Student: The target is UPF0386 protein Rru_A2144 from Rhodospirillum rubrum: MTISRTEQRVLHVLALGGRILHERGEGPKITTITCVTRDGLILADCDLAVFSRLRRRRLIESRAGGPYRLSPLGRAMVRPQSDNQGHITC

The starting antibody Fv, numbered sequentially along each chain, is: VH: EVQLVQSGAEVKKPGASVKVSCKASGYTLTSYVTHWVRQAPGQGLEWIGGIHAYLDLTVYRRKFQGRVTMTADTSTSTVYMELSSLRSEDTAVYYCARTDDGRGFAVWGQGTLVTVSS VL: DVQVTQSPSSLSASVGDRVTITCRSSQSLLSSLFPSTSSWYLHKPGKAPQLLIYEDSKRASGVPDRFSGSGSGTDFTLTISSLQPEDFATYYCMQIGVGHSTFGQGTKVEIK

Here is the predicted structure of the unmutated complex.
């Protein structure tokens, strides 16, 4: 699985306790997202396209409609891996 | 021991710039956000902004946007705050502070007095 | 723009008094999905601020149990159950939110 530079930065924010906040317009579709560090800093590089890709790949998940965080798969992608596991390329 | 040690007091003229350093020891600078807070004489605490050295992210309070720059030198474990176009109202004690895993500002530098005098 | 307002701005009290300071944020995020947290600081002239309470109600290491925090949403309270001589200082609340950290204007606690 190839992880882009921007996707790696998002996964690192989440691994450090950050969250992806989401809002819906008047319909069921998420229209706005904000990737925020635990201290409230905003990672602007995380746009809706990046968010959608991470969600589609199941690297991030939400519980009960709450903020998105790393899934178990997403957490595995951020940690240093032995040679017998996939690598994150920059 | 976790410490933040700041550079010494500075006296500046209006229109000049000042660069205050904040050296971290006892922890990995890149694992935490470093914030800057000031207190002018007779005033309360005022947050200026913060920097996350690993993510290369900064955030500045709107009133300082365009006048403040925060940088980090991870090889020396030092964060810098530079404030330009100084005015007399920028006279204050400037503090650096680190959050403790999102638990507010648990570790503070000793403060740096910056005096801007005409 | 987020404002954080403390009440009162100052108070006079005697040793042994119960002191209550309140803090209100002007902005409550509708999506309150980001855990907005409050913290409380003690500040004496010539010294760095000292963290007392974090995450609304948790006492920082080494802080005596006479200090307690409570509240949620936009309203937070610091209580000193029995004021001691070393507690005469200025107290600040702070809110961490998305894209900001904002201090209240301060509450000066003076000896009566």
């Amino acid at each position: 699985m190839t992880i882009s530079r921007t996707e790696q930065r998002v996964l690192h924010v989440l691994a450090l306790g950050g969250r992806i906040l989401h809002e819906r317009g008047e319909g069921p579709k998420i229209t706005t997202i904000t990737c925020v560090t635990r201290d409230g800093l905003i990672l602007a590089d995380c746009d809706l396209a990046v968010f959608s890709r991470l969600r589609r790949r199941r690297l991030i998940e939400s519980r009960a409609g709450g903020p998105y965080r790393l899934s178990p798969l997403g957490r595995a992608m951020v940690r240093p891996q032995s040679d017998n596991q996939g690598h994150i390329t920059c | 021991e976790v410490q933040l040690v700041q550079s010494g007091a500075e006296v500046k003229k209006p229109g000049a710039s000042v660069k205050v350093s904040c050296k971290a020891s006892g922890y990995t600078l890149t694992s935490y956000v470093t914030h800057w807070v000031r207190q002018a004489p007779g005033q309360g605490l005022e947050w200026i902004g913060g920097i996350h050295a690993y993510l290369d992210l900064t955030v500045y309070r709107r009133k300082f946007q365009g006048r403040v720059t925060m940088t980090a030198d991870t090889s020396t474990s030092t964060v810098y705050m530079e404030l330009s176009s100084l005015r007399s109202e920028d006279t204050a004690v400037y503090y650096c502070a680190r959050t403790d895993d999102g638990r507010g500002f648990a570790v503070w530098g000793q403060g740096t007095l910056v005096t801007v005098s005409s | 723009d987020v404002q954080v307002t403390q009440s009162p701005s100052s108070l006079s009290a005697s040793v042994g008094d119960r002191v209550t300071i309140t803090c209100r944020s002007s902005q409550s995020l509708l999506s309150s999905l980001f855990p907005s947290t409050s913290s409380w600081y003690l500040h004496k002239p010539g010294k760095a601020p000292q963290l007392l309470i974090y995450e609304d109600s948790k006492r920082a290491s080494g802080v005596p149990d006479r200090f307690s925090g409570s509240g949620s949403g936009t309203d937070f309270t610091l209580t000193i159950s029995s004021l001691q001589p070393e507690d005469f200082a200025t107290y600040y609340c702070m809110q961490i939110g998305v894209g900001h950290s904002t201090f209240g204007q301060g509450t000066k606690v003076e000896i009566k």

Tutor: All structures and binding outcomes here are predictions, with no experiments behind them.

Student: What happens in the first round, with heavy-chain Leu29Phe and His52Tyr plus light-chain Leu29Ile and Ile96Lys?

Tutor: Neither leucine has a steady target contact, His52 grazes target Leu16 and Leu41, and Ile96 rests against target Asp39. Computed binding stays about level. Tyr52 hydrogen-bonds to target His12, while Lys96 only brushes target Arg38 and Asp39, so a gain may offset a loss. The starting design remains our template.

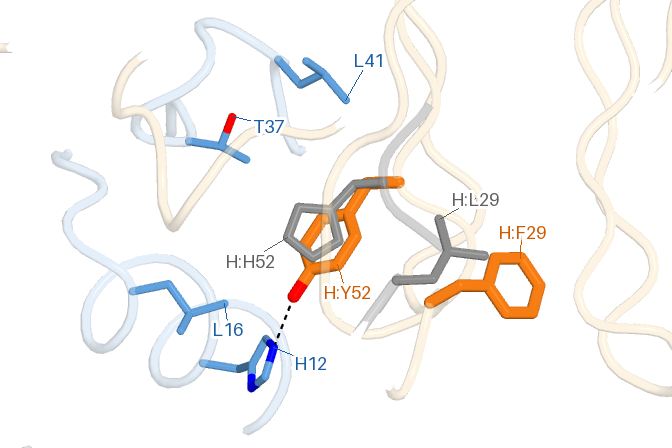
Heavy-chain His52Tyr and Leu29Phe are shown with old side chains gray, new ones orange, and target His12, Leu16, Thr37 and Leu41 blue. Here and below, any dashes link polar atoms that lie close in one sampled model; the text follows the consensus of the predictions, so the two can differ.

Student: What about light-chain Leu29Ser and Val98Pro?

Tutor: Leu29 has no lasting partner, while Val98 sits against target Val36 and Ile42. Computed binding goes down. Ser29 grazes target Glu23, and Pro98 only skims the valine's hydrophobic patch, perhaps because its ring constrains the loop.

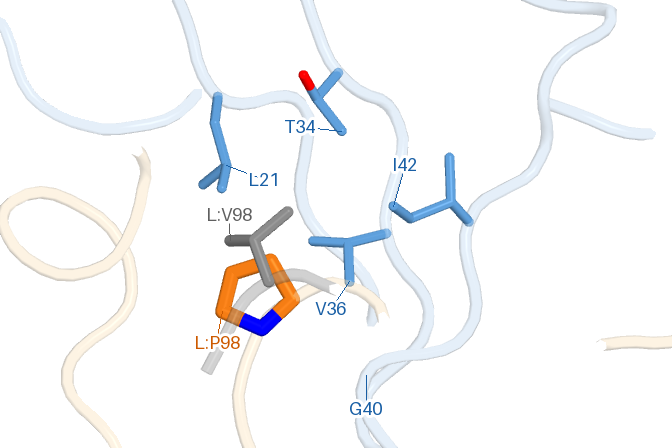
Light-chain Val98Pro is shown with target Leu21, Val36 and Ile42.

Student: And heavy-chain His52Leu, Leu57Phe and Asp101Gln with light-chain Val98Tyr?

Tutor: His52 and Val98 start as before, Leu57 leans on target Leu43, and Asp101's backbone bonds to target Arg38. This variant scores slightly below the template. Leu52 meets target Leu16, Phe57 spreads across target Leu41 to Leu43, Gln101 keeps the backbone bond, and Tyr98 hydrogen-bonds to target Thr34. The larger rings may displace neighbours, since heavy-chain Val33 and Leu55 lose some packing.

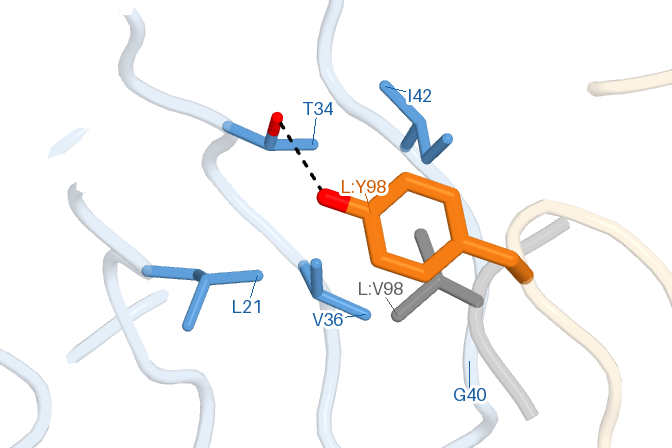
Light-chain Val98Tyr appears beside target Leu21, Thr34 and Ile42.

Student: How do heavy-chain Leu55Glu and light-chain Ile96Asn fare?

Tutor: Leu55 touches target Val13 and bonds through its backbone to target Arg9, while Ile96 lies against target Asp39. The pair is predicted to destabilize the complex severely. No reliable binding arrangement emerges, so the new contacts are unknown. Replacing hydrophobic packing with groups that prefer water is a plausible cause, though neither substitution is isolated.

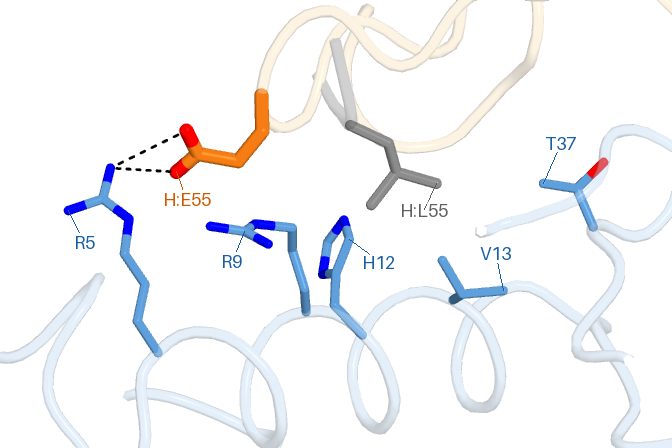
Heavy-chain Leu55Glu is drawn with target Arg9, His12 and Val13.

Student: What does heavy-chain Thr99His do alone?

Tutor: Thr99 touches target Asp39 and hydrogen-bonds to it. Predicted affinity is essentially unchanged. His99 keeps both interactions, and heavy-chain His35 adds a bond to the same aspartate. One hydrogen-bond donor apparently stands in for another.

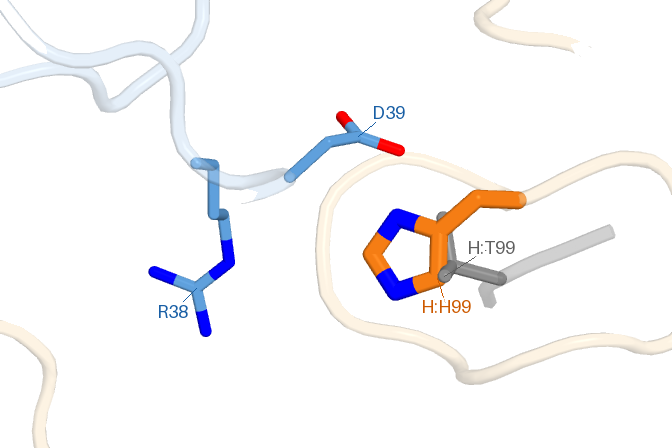
Heavy-chain Thr99His is shown near target Arg38 and Asp39.

Student: What about heavy-chain Asp101Gly with light-chain Ser31Tyr?

Tutor: Asp101 has its backbone bond to target Arg38, and Ser31 has no steady contact. The variant scores about even with the template. Gly101 only brushes target Arg38 and Asp39, and Tyr31 finds no partner. New heavy-chain bonds to target Ser82 and His87 may compensate.

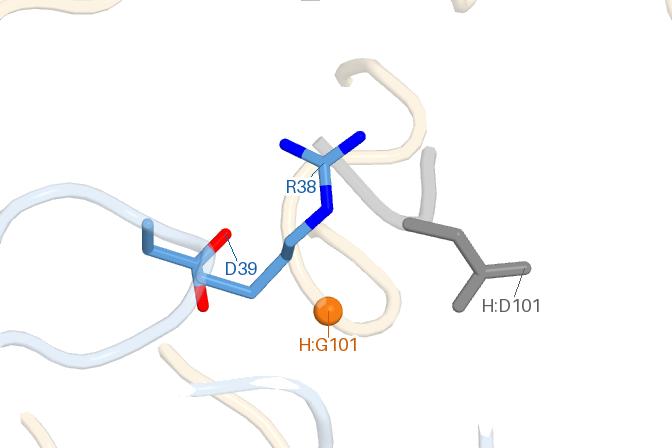
Heavy-chain Asp101Gly appears with target Arg38 and Asp39.

Student: And heavy-chain Thr99Ser with light-chain Leu29Ser?

Tutor: Thr99 bonds to and presses against target Asp39, whereas Leu29 has no regular contact. Computed binding goes up, making this the template. Ser99 keeps the hydrogen bond without the packing, and Ser29 stays unengaged. A smaller donor may suit the carboxylate, but bulky histidine is tolerated too, so crowding is a doubtful explanation. Either substitution could be responsible.

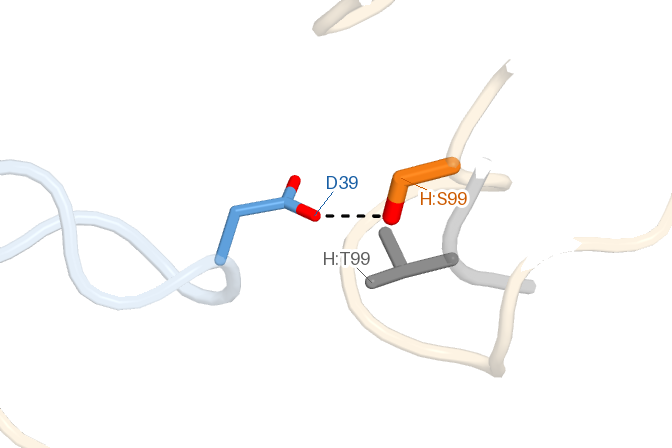
Heavy-chain Thr99Ser is drawn beside target Asp39.

Student: What follows from light-chain Leu33Asp and Pro35Leu?

Tutor: Leu33 rests on target Leu21 and Pro67, and Pro35 grazes target Arg38. Expected affinity hardly moves, so the template stays. Asp33 loses those hydrophobic contacts, while Leu35 lies along target Arg19 and Arg38, possibly trading one packing surface for another.

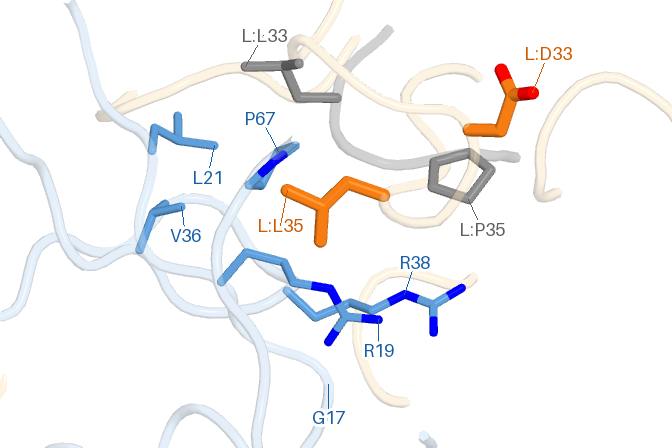
Light-chain Pro35Leu and Leu33Asp are shown with target Arg19, Leu21, Arg38 and Pro67.

Student: How about heavy-chain His52Leu and Ala53Pro with light-chain Leu33Ser and Thr37Ser?

Tutor: His52 now grazes target Leu41 and Asp83, and Ala53 has no steady partner. In the light chain, Leu33 covers target Leu21 and Pro67, and Thr37 brushes target Arg38. This design is expected to be a stronger binder and becomes the template. The new residues make faint contacts at most, but heavy-chain Ser31 gains packing and hydrogen bonds with target His87. The benefit may come indirectly through loop shape, and no single substitution can claim it.

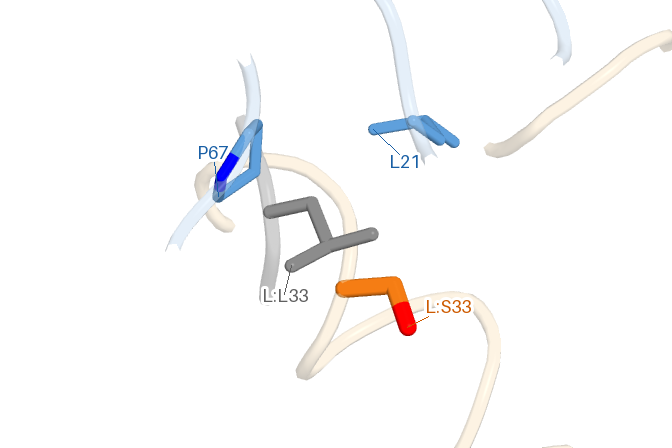
Light-chain Leu33Ser appears beside target Leu21 and Pro67.

Student: What do light-chain Ser36Asn and Val98Pro do on this template?

Tutor: Ser36 has no persistent contact, and Val98 sits against target Ile42. The substitutions are expected to reduce affinity. Asn36 finds no partner, and Pro98 meets target Val36 instead. Light-chain Phe34 also loses its packing against target Arg38. Proline again seems a poor replacement at Ile42.

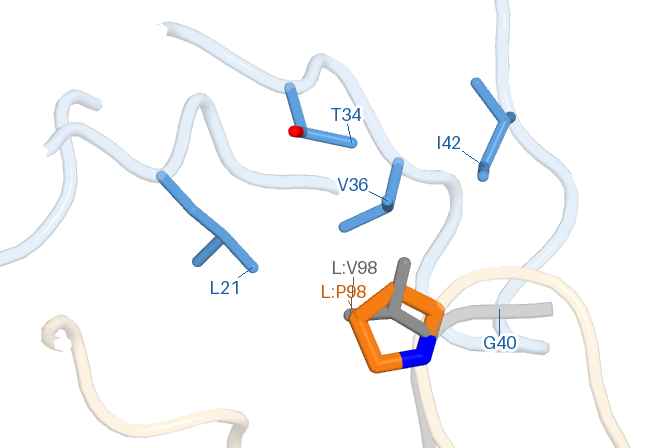
Light-chain Val98Pro is drawn with target Val36, Gly40 and Ile42.

Student: And the round with heavy-chain Ser31Thr, Tyr54Ile and Asp101Gly plus light-chain Asp56Ala?

Tutor: Ser31 hydrogen-bonds to target Asp83 and His87, Tyr54 to target His12, Gln81 and Asn84, and Asp101 to target His87. Asp56 has no steady contact. Computed binding holds roughly steady, and the template is kept. Thr31 and Ile54 settle against target Gln81, Gly101 makes only glancing contacts, and those hydrogen bonds vanish. New packing by heavy-chain Leu52 and Leu55 may help, but the contacts don't fully explain this tolerance.

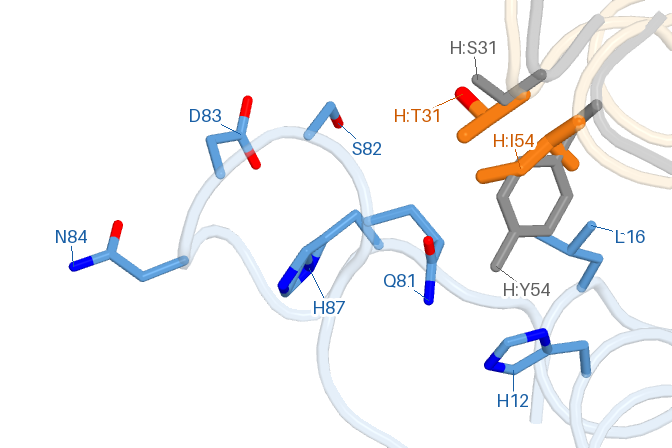
Heavy-chain Tyr54Ile and Ser31Thr are shown with target His12, Gln81, Asp83, Asn84 and His87.

Student: What about light-chain Gly97Phe alone?

Tutor: Gly97 skims target Asp39 and Gly40. The substitution is predicted to stabilize the complex slightly and joins the template. Phe97 merely brushes target Gly40, while light-chain Phe34 gains contact with target Gly18. Replacing a flexible glycine may steady the loop.

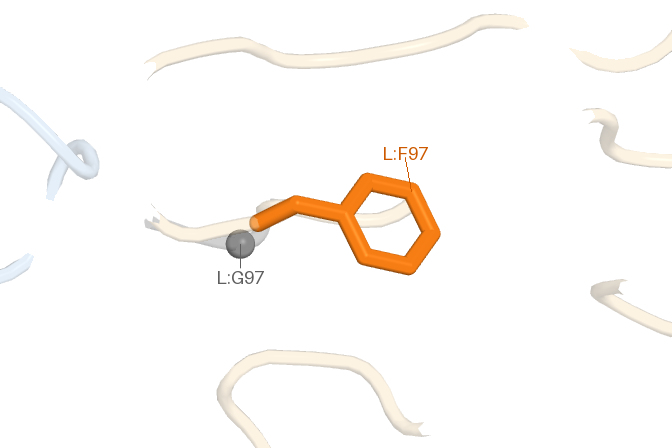
Light-chain Gly97Phe is shown with no target residue near enough to draw.

Student: How do heavy-chain Tyr54Ile and Asp101Gly fare with light-chain Asp56Ala and Val98Pro?

Tutor: Tyr54 bonds to target His12 and Asn84, and Asp101 to target Arg38 and His87. Asp56 is unengaged, and Val98 touches target Ile42. The variant scores below the template. Ile54 retains only packing with His12, Gly101 keeps only the backbone bond to Arg38, Ala56 adds nothing, and Pro98 sits loosely. Proline is the likeliest cause, since the other three are tolerated together in an earlier, somewhat different setting.

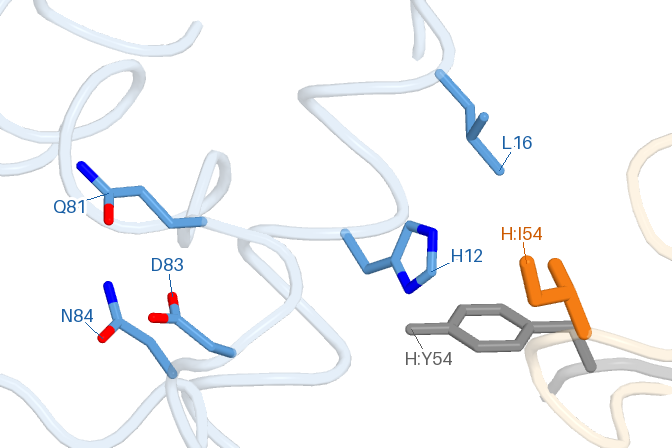
Heavy-chain Tyr54Ile appears with target His12, Gln81, Asp83 and Asn84.

Student: And heavy-chain Thr28Tyr with Val59Leu?

Tutor: Thr28 rests against target Asp83, and Val59 against target Leu41. This is expected to be a weaker binder. Leu59 keeps its partner, but Tyr28 and nearby heavy-chain Thr30 both lose Asp83. The large ring may unsettle that loop, although Leu59 could contribute.

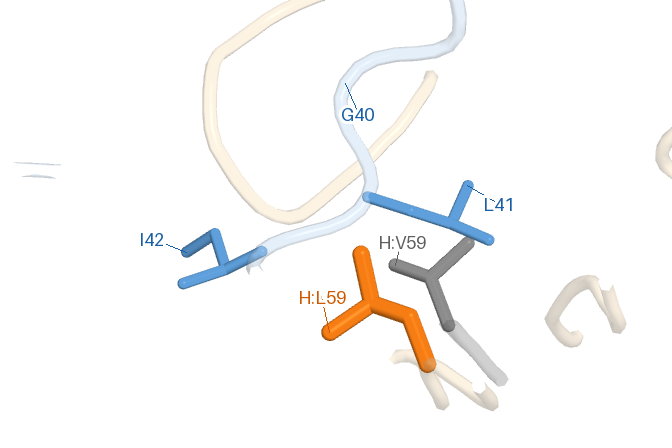
Heavy-chain Val59Leu is drawn with target Gly40, Leu41 and Ile42.

Student: Which design comes out best overall?

Tutor: It carries heavy-chain His52Leu, Ala53Pro and Thr99Ser with light-chain Leu29Ser, Leu33Ser, Thr37Ser and Gly97Phe. Its computed binding is far above the start's, with moderate confidence in the modelled interface. Its sequence is: VH: EVQLVQSGAEVKKPGASVKVSCKASGYTLTSYVTHWVRQAPGQGLEWIGGILPYLDLTVYRRKFQGRVTMTADTSTSTVYMELSSLRSEDTAVYYCARSDDGRGFAVWGQGTLVTVSS VL: DVQVTQSPSSLSASVGDRVTITCRSSQSSLSSSFPSSSSWYLHKPGKAPQLLIYEDSKRASGVPDRFSGSGSGTDFTLTISSLQPEDFATYYCMQIFVGHSTFGQGTKVEIK

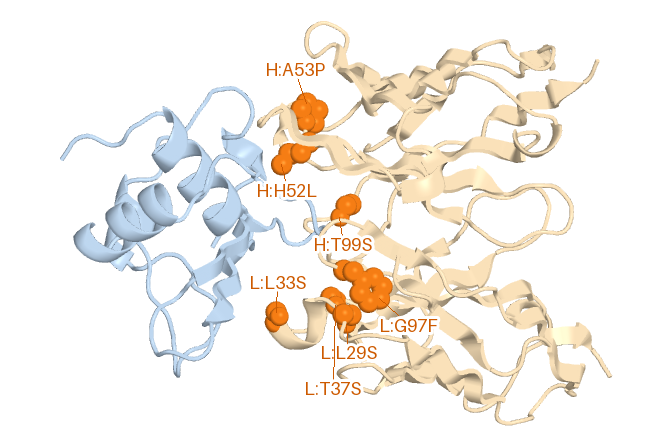
The final complex shows the target pale blue, the binder pale orange and the substituted side chains as orange spheres.

Student: So what does this target want from a binder?

Tutor: The predictions favor polar partners for its Arg38 and Asp39 loop. Heavy-chain His35 and Ser99 hydrogen-bond to Asp39, acidic light-chain Glu55 pairs with Arg38, and light-chain Gly99 bonds backbone to backbone with target Gly40.

Around that, they favor hydrophobic side chains: heavy-chain Val33, Leu57 and Val59 on target Leu41, light-chain Val98 on target Ile42, and light-chain Phe34 on target Val36. Small hydroxyl-bearing residues at heavy-chain 28, 30 and 31 meet target Asp83, Asn84 and His87, and heavy-chain Tyr54 reaches target His12, though Ser31 and Tyr54 appear replaceable.

They argue against proline at light-chain 98, present in three variants with lower computed binding, and against enlarging heavy-chain 28 and 59 together. Above all, they disfavor making heavy-chain Leu55 and light-chain Ile96 polar at once.